Fitting a nanobody to Listeria ArsD

An isoleucine sits where two loops of the starting nanobody meet on the target, an arsenic metallochaperone of the ArsD family from Listeria. Around it lies a largely helical surface of mixed greasy and charged side chains. All structures and binding outcomes here come from computer prediction, and none has been measured in an assay.

Target sequence: MIEITYFCLMNEQNENVEVMKSFMNTDFQEEYLKFYGKKVDMKLFAMEDSIEPFVENKKVYTELKLHGIKSLPILIVNNKLVAKEHFALVKILPEYLGNGLSIQSEE

Starting nanobody: QVQLVESGGGLVQPGGRLRLSCAASGFTGKIIEMQWYRQSPGTERELVAAILVPLDIPDYGDSVKGRFTISRDNAKTTVYLEMNSLKPEDTATYYCSALDRFGTYWGRGTQVTVSS

A model of the two together, with the target as the first chain:
């Protein structure tokens, strides 16, 4: 099982949010399990929606205490902070989900 | 309408203190962060202090850490900047800003002058 959680500000219009929405699509997760035999849990938390996920994750909360919202966005994979602030999900996600995956926006 | 109104600026001698206020009104959503920036002529705006509103976590620029304190009035969306041990280098126009779901908003600024 692969757990991927993206912590962000939704106000920021950027490619990473659209990529996360694509992977959170139920059709993608079903196809991934069918093809690779692994379960994928993809979550996006925006601070504008709720602060609670940011408090509950100690790695994220520590970043917010040290650097404030400049720490965002934050990517957690299997309970490890793997990227923050400046990164492209299209470059990082294949390392965890498998090289050669196509990333497309849902209409 | 969203408004941010700064007050409390003025002329003060070196070593003095001032308290700036920023009153926020007209917000329909949650305010995520409120900040103080400053700018002198010919320079870029510099972050002075910020407060992460849902968690009341302050942050400060290195040049003001230990001298300035940001705080907030829980009953109103008013943010304060307590400025102690003021130096001539602190002379600037001070701007309040706020971030919500729809973007960043700015006040018109208040002048702080530190001079003999």
């Amino acid at each position: 099982m692969i757990e991927i959680t993206y912590f962000c500000l939704m106000n920021e219009q950027n490619e990473n949010v659209e990529v996360m929405k694509s992977f959170m699509n139920t059709d993608f997760q079903e196809e991934y399990l069918k093809f690779y035999g692994k379960k994928v849990d993809m979550k996006l938390f925006a601070m504008e929606d709720s602060i609670e996920p940011f408090v509950e994750n100690k790695k994220v909360y520590t970043e917010l205490k040290l650097h404030g919202i400049k720490s965002l966005p934050i990517l957690i994979v299997n309970n490890k902070l793997v990227a923050k602030e400046h990164f492209a999900l299209v470059k990082i996600l294949p390392e965890y989900l498998g090289n050669g995956l196509s990333i497309q926006s849902e209409e | 309408q969203v408004q941010l109104v700064e007050s409390g600026g003025g002329l003060v001698q070196p070593g003095g203190r001032l308290r700036l206020s920023c009153a926020a009104s007209g917000f329909t959503g949650k305010i995520i962060e409120m900040q103080w920036y400053r700018q002198s002529p010919g320079t870029e705006r510099e972050l002075v202090a910020a407060i992460l509103v849902p968690l009341d976590i302050p942050d400060y620029g290195d040049s003001v850490k230990g001298r300035f304190t940001i705080s907030r009035d829980n009953a109103k969306t008013t943010v304060y900047l307590e400025m102690n041990s003021l130096k001539p280098e602190d002379t600037a126009t001070y701007y309040c800003s706020a971030l919500d779901r729809f973007g960043t908003y700015w006040g018109r600024g208040t002048q702080v002058t530190v001079s003999s």

Residues are numbered sequentially along each chain, not by an antibody scheme, and every mutation is in the nanobody. At the start, its CDR1 loop touches the target's M47, E48 and I69, the central isoleucine. CDR2 reaches the target's I51, Y61, L64, K65, I69 and K70, and CDR3 meets its E48 and D49. Each variant is made from the running best and compared with it.

What do E33Y and L99Y do together? In CDR1, E33 rests on the target's I69, while L99 in CDR3 only grazes its L9, N11 and I69. Predicted affinity increases greatly, and this variant becomes the running best. Y33 keeps that contact and hydrogen-bonds to the target's E12. Y99 lies against the target's L9, N11, E12 and E48, with hydrogen bonds to E48 and the N11 backbone. Tyrosine probably suits this patch because its ring covers surface while its hydroxyl engages polar groups, though neither mutation is tested alone.

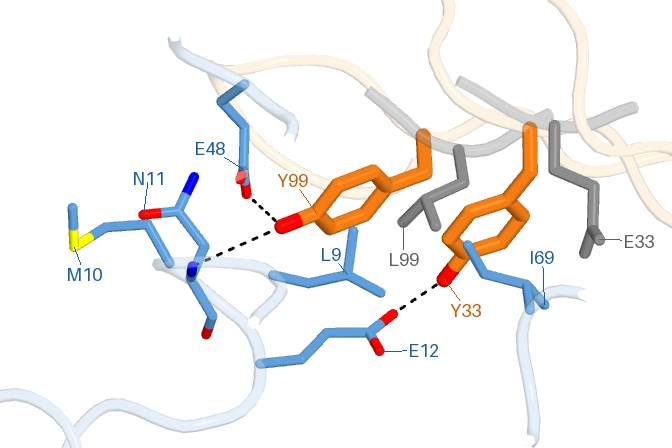
L99Y and E33Y near the target's L9, N11, E12, E48 and I69, with old side chains gray, new ones orange and target residues blue. Here and below, any dashes link polar atoms that lie close in one sampled model; the text goes by what most predictions agree on, which may be fewer bonds.

How does CDR2 respond to L52I, I57F and D59Y? L52 touches the target's M47 and I69, I57 touches its L64 and K65, and D59 forms a salt bridge with its K70. The variant ranks higher, and all three mutations carry forward. I52 adds the target's L64 and G68, F57 adds its Y61, and Y59 leans on K70 without the charge pairing. Fuller hydrophobic packing is a plausible reason for the gain.

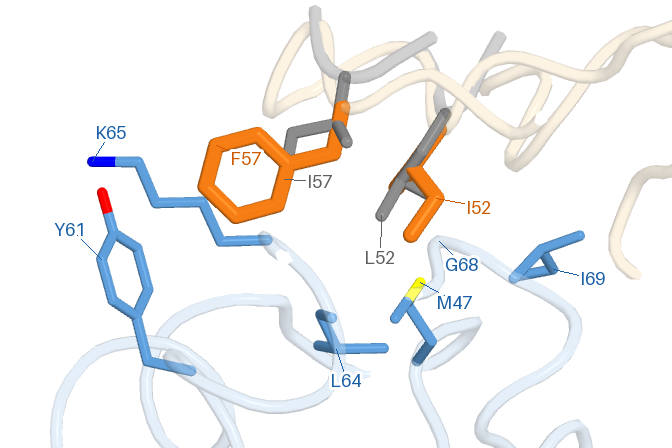
L52I and I57F beside the target's M47, Y61, L64, K65, G68 and I69.

What follows from Y33N, P58Q and Y59D? Y33 contacts the target's L9, E12 and I69, P58 in CDR2 brushes its G68, and Y59 lies on its K70. The calculation disfavors the set. D59 regains the salt bridge, but N33 retains only the target's I69, and Q58 has no steady partner. Losing the ring and hydrogen bond at 33 may be the cost, although the effects are entangled.

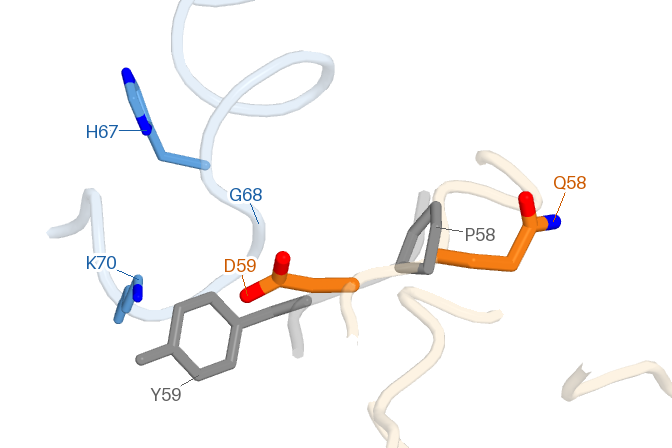
Y59D and P58Q with the target's H67, G68 and K70.

Where do F57E and P58T leave the design? F57 covers the target's Y61, L64 and K65, and P58 skims its G68. The variant ranks far lower. E57 hydrogen-bonds to the target's Y61 and touches K65 but gives up L64, while T58 makes no lasting contact. A charged group seems a poor substitute for a ring here, and removing proline may also loosen the loop.

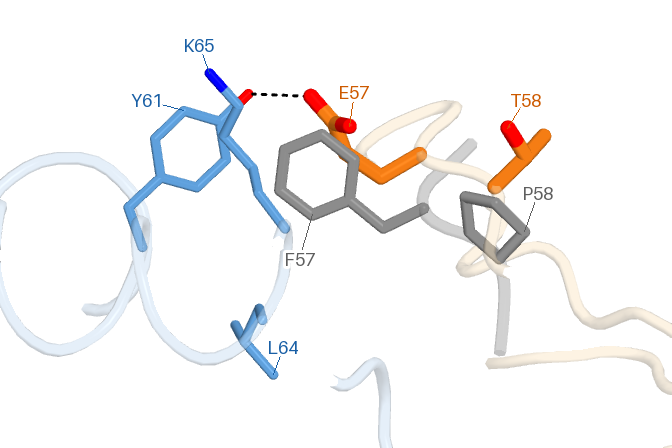
F57E and P58T next to the target's Y61, L64 and K65.

What happens with Y33K and P54V? Y33 hydrogen-bonds to the target's E12 and touches its L9 and I69, while P54 in CDR2 sits on its I51. Predicted affinity decreases sharply, and no reliable binding arrangement emerges. Lysine might pair with a glutamate, but it lacks the ring's flat face, and valine lacks proline's backbone constraint. Either could matter.

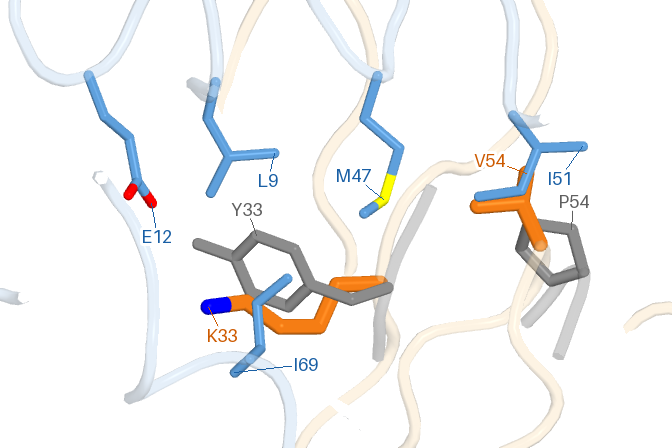
Y33K and P54V, overlaid on the earlier design's pose, with the target's L9, E12, M47, I51 and I69.

How do Y33P, I52F and Y59F fare? Y33 meets the target's L9, E12 and I69, I52 nestles among its M47, L64, G68 and I69, and Y59 touches its K70. The variant is far inferior by the score and cannot be placed with confidence. Proline removes a hydrogen-bonding side chain, and phenylalanine may crowd position 52, but there are no dependable contacts to check.

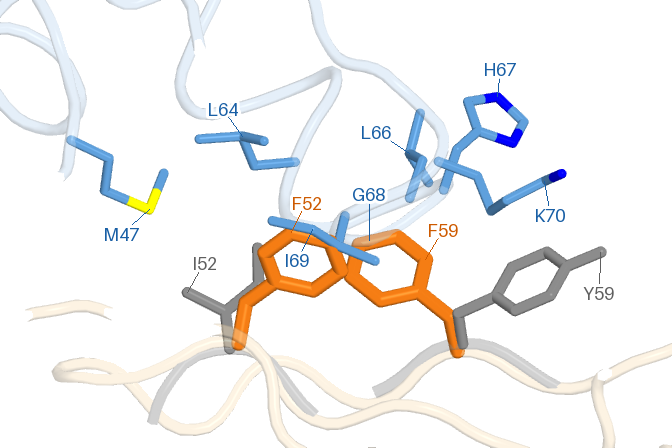
I52F and Y59F, overlaid on the earlier design's pose, near the target's M47, L64, G68, I69 and K70.

What difference does a hydroxyl make in F57Y? F57 lies across the target's Y61, L64 and K65. The calculation strongly disfavors this single mutation. Of those partners, Y57 keeps only K65. The added polar group probably does not fit where the ring tip sat, shifting the side chain off the hydrophobic surface.

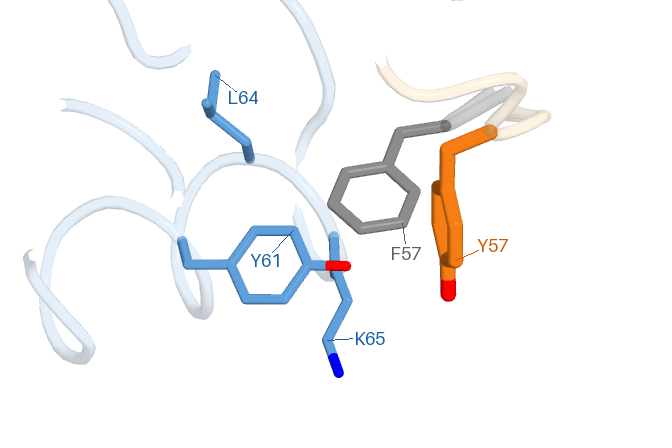
F57Y beside the target's Y61, L64 and K65.

What comes of F57W with R101H? F57 contacts the target's Y61, L64 and K65. R101 in CDR3 forms a salt bridge with the target's D49, lies along E48 and hydrogen-bonds to its backbone, and uses its own backbone to bond to N11. The pair ranks much lower. W57 retains the ring's partners, but H101 loses the salt bridge and the bond to the target's E48. The shorter reach at 101 or the extra bulk at 57 could be responsible.

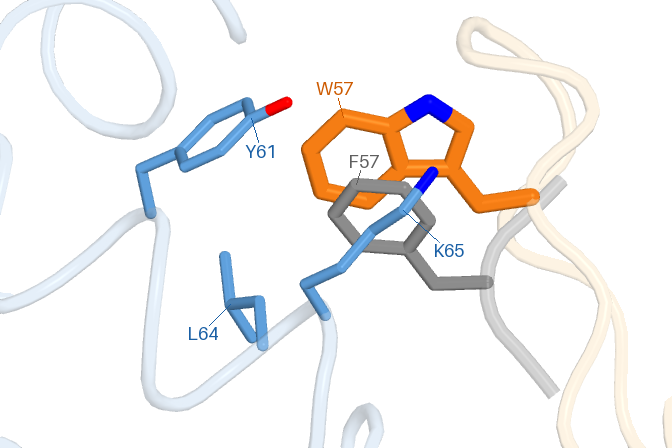
F57W against the target's Y61, L64 and K65.

What is the effect of L55V, D100F and F102Y? L55 in CDR2 rests on the target's I51, while D100 and F102 in CDR3 hardly reach its N11. Predicted affinity decreases steeply, with no trustworthy model of the complex. Valine may be too short for its partner, or the other mutations may reshape CDR3.

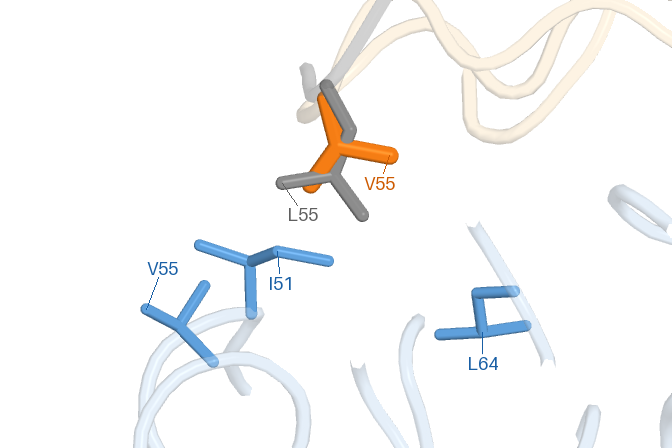
L55V, overlaid on the earlier design's pose, near the target's I51, V55 and L64.

How does CDR3 respond to Y99L, R101I and F102Y? Y99 contacts the target's L9, N11, E12 and E48, R101 engages its N11, E48 and D49, and F102 grazes N11. The variant ranks far lower and finds no convincing position on the target. Two hydrogen-bonding side chains become purely hydrocarbon ones, which probably suits this acidic patch poorly.

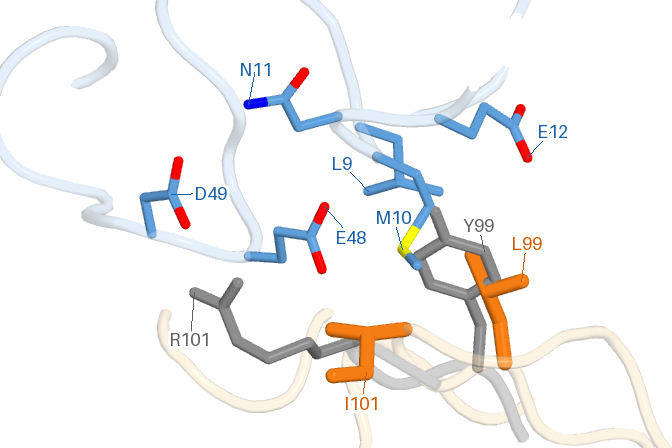
Y99L and R101I with the target's L9, N11, E12, E48 and D49.

What does R101V do on its own? R101 extends along the target's E48 to D49, with its backbone bonded to the target's N11. The result is far inferior by the score, and the docking becomes uncertain. This isolates position 101 as important. Valine offers neither length nor positive charge, and its branching may also disturb the loop.

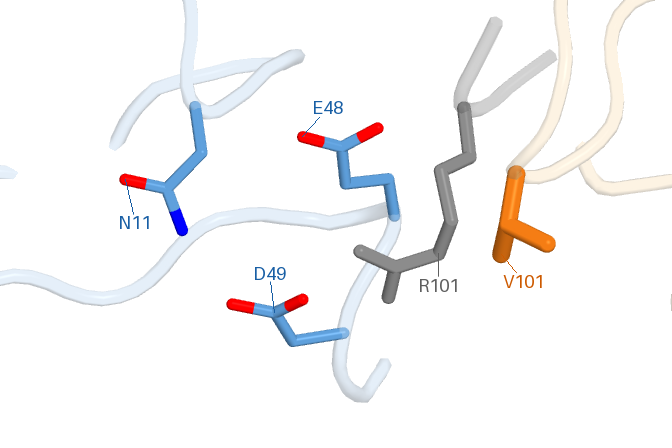
R101V near the target's N11, E48 and D49.

How do I52L and P54F compare with the running best? I52 touches the target's M47, L64, G68 and I69, and P54 touches its I51. The pair is heavily disfavored by the calculation and yields no reliable complex. Leucine occupied 52 in earlier designs that did dock, so suspicion falls mainly on the bulky ring replacing proline.

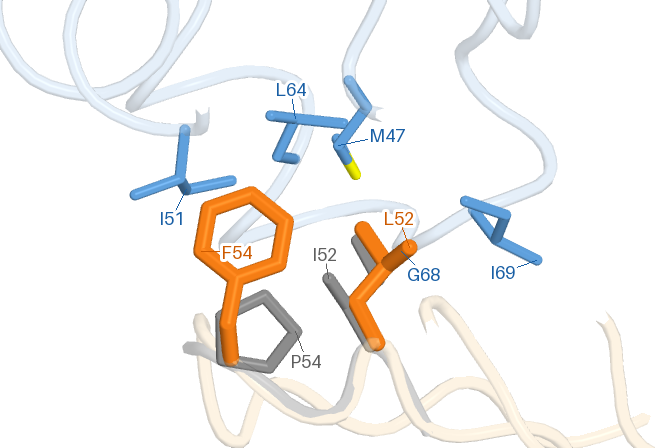
I52L and P54F, overlaid on the earlier design's pose, with the target's M47, I51, L64, G68 and I69.

What results from Y59R and R101K? Y59 leans on the target's K70, and R101 contacts its N11, E48 and D49. Predicted affinity decreases. R59 moves to the target's L66, H67 and G68, hydrogen-bonding to the L66 backbone, while K101 keeps only its packing against E48. Lysine may not reproduce arginine's hydrogen bonding, and a positive charge near the target's K70 could also be unfavorable.

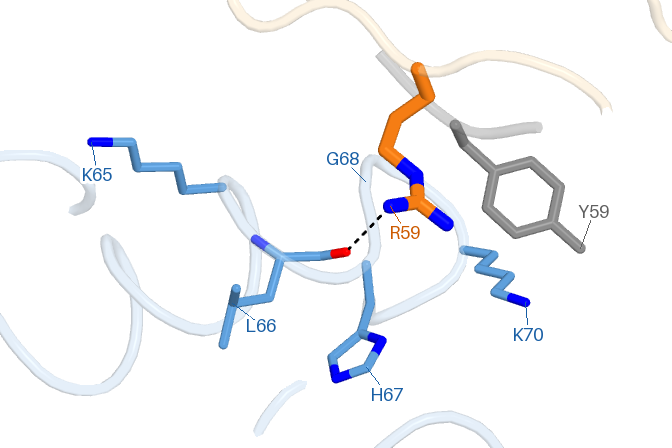
Y59R beside the target's K65, L66, H67, G68 and K70.

Where do Y33F, I52P and F57V lead? Y33 hydrogen-bonds to the target's E12, I52 sits among its M47, L64, G68 and I69, and F57 spans its Y61, L64 and K65. The variant ranks much lower, with no dependable placement. It removes a hydroxyl, puts proline into CDR2 and shrinks a ring to a short branch, any of which might explain the drop.

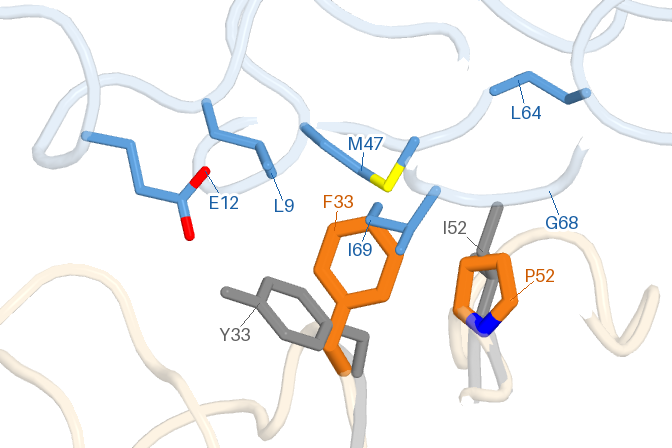
Y33F and I52P, overlaid on the earlier design's pose, near the target's L9, E12, M47, L64, G68 and I69.

What do A50L and Y59F bring? A50 in CDR2 is at the edge of contact with the target's I69, and Y59 touches its K70. The calculation strongly disfavors them. L50 still only brushes the target's I69, and F59 shifts to its K65, H67 and G68. Leucine may crowd its own neighbors, but the contacts do not account for so large a loss.

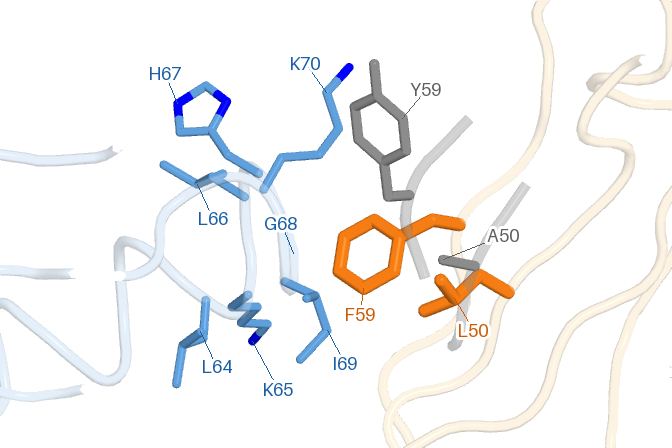
Y59F and A50L with the target's K65, H67, G68, I69 and K70.

How does F57P fare alone? F57 packs against the target's Y61, L64 and K65. Predicted affinity decreases greatly, and the model cannot settle on a binding arrangement. Proline removes the aromatic face and restricts the backbone, and both probably harm the fit of CDR2.

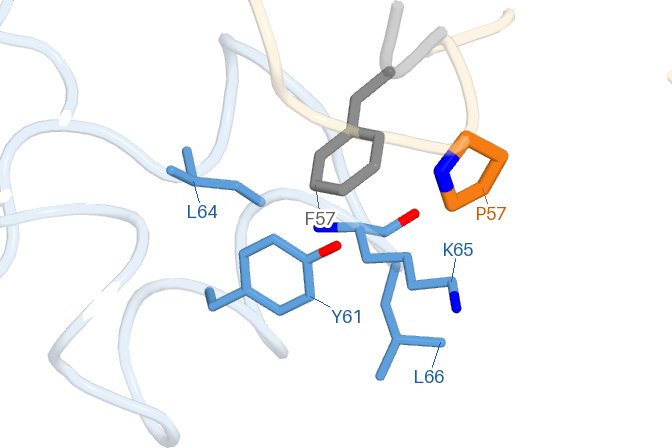
F57P, overlaid on the earlier design's pose, beside the target's Y61, L64 and K65.

What changes with Y59A? Y59 lies against the target's K70. The variant ranks about level, and the running best stays. A59 just skims the target's H67 and G68, suggesting that the ring contributes little. The nanobody's R101 also loses its salt bridge to the target's D49 and its bond to the E48 backbone, so those particular links may be dispensable.

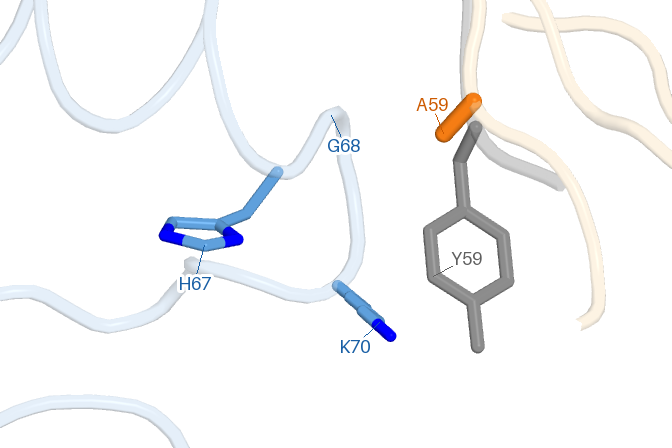
Y59A near the target's H67, G68 and K70.

What is the outcome of L55F with P58I? L55 rests on the target's I51, and P58 brushes its G68. The pair is far inferior by the score. F55 trades its old partner for the target's M47, V55 and Y61, while I58 makes no steady contact. The ring may be too large for leucine's place, or the loop may need its proline.

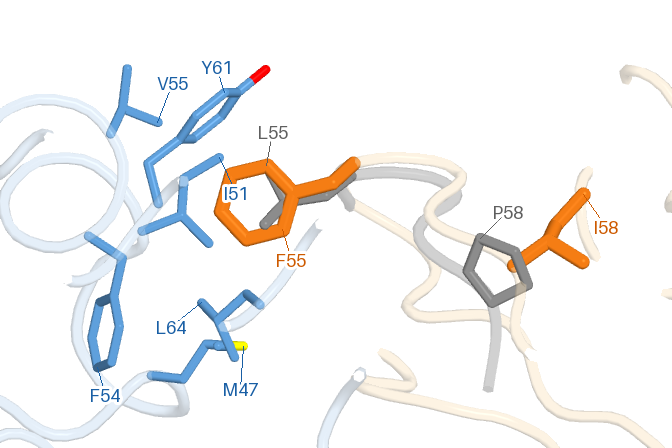
L55F and P58I with the target's M47, I51, V55 and Y61.

What does Y59D do by itself? Y59 touches the target's K70. This variant is favored by the calculation and becomes the running best. D59 lies against the target's H67 and G68 and hydrogen-bonds to the I69 backbone, without the earlier salt bridge. A short hydrogen-bond acceptor appears to suit this exposed backbone. The result also suggests that Y33N or P58Q caused the loss when they accompanied this mutation.

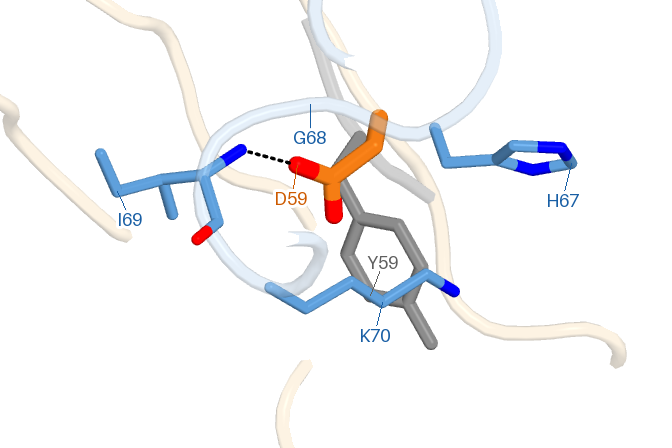
Y59D beside the target's H67, G68, I69 and K70.

That variant is the best overall. It ranks far higher than the start and has a confidently predicted interface. It carries E33Y, L52I, I57F and L99Y, with position 59 back to its original aspartate.

Final nanobody: QVQLVESGGGLVQPGGRLRLSCAASGFTGKIIYMQWYRQSPGTERELVAAIIVPLDFPDYGDSVKGRFTISRDNAKTTVYLEMNSLKPEDTATYYCSAYDRFGTYWGRGTQVTVSS

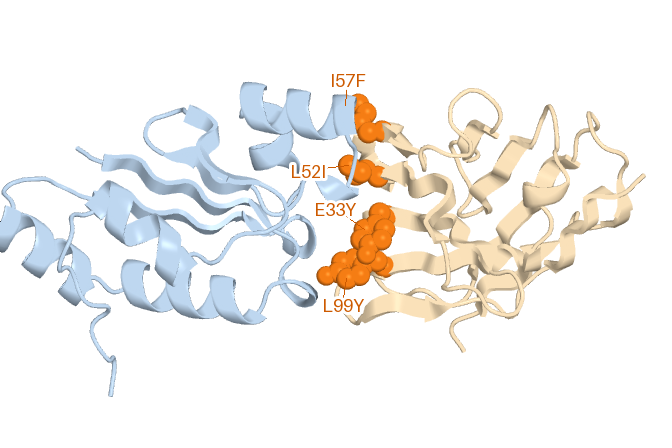
The final complex, with the target pale blue, the nanobody pale orange and side chains that differ from the start as orange spheres.

On the target's polar side, around N11, E12 and E48, the predictions favor tyrosines at nanobody positions 33 and 99, which both pack and hydrogen-bond. They favor arginine at 101 alongside the target's E48, although its salt bridge to D49 is absent from the final model. On the hydrophobic side, they favor isoleucine at 52 against the target's M47, L64 and I69, and phenylalanine at 57 across its Y61, L64 and K65. Aspartate is preferred at 59, facing the target's backbone. The nanobody's I32 on the target's M47 and E48, and its P54 and L55 on the target's I51, complete the interface.

The clearest things to avoid, by these predictions, are tyrosine or proline at 57 and valine at 101. Replacing Y33, P54, L55 or P58, or enlarging A50, also accompanies lower ranks, but only in combinations, so those cautions are less certain.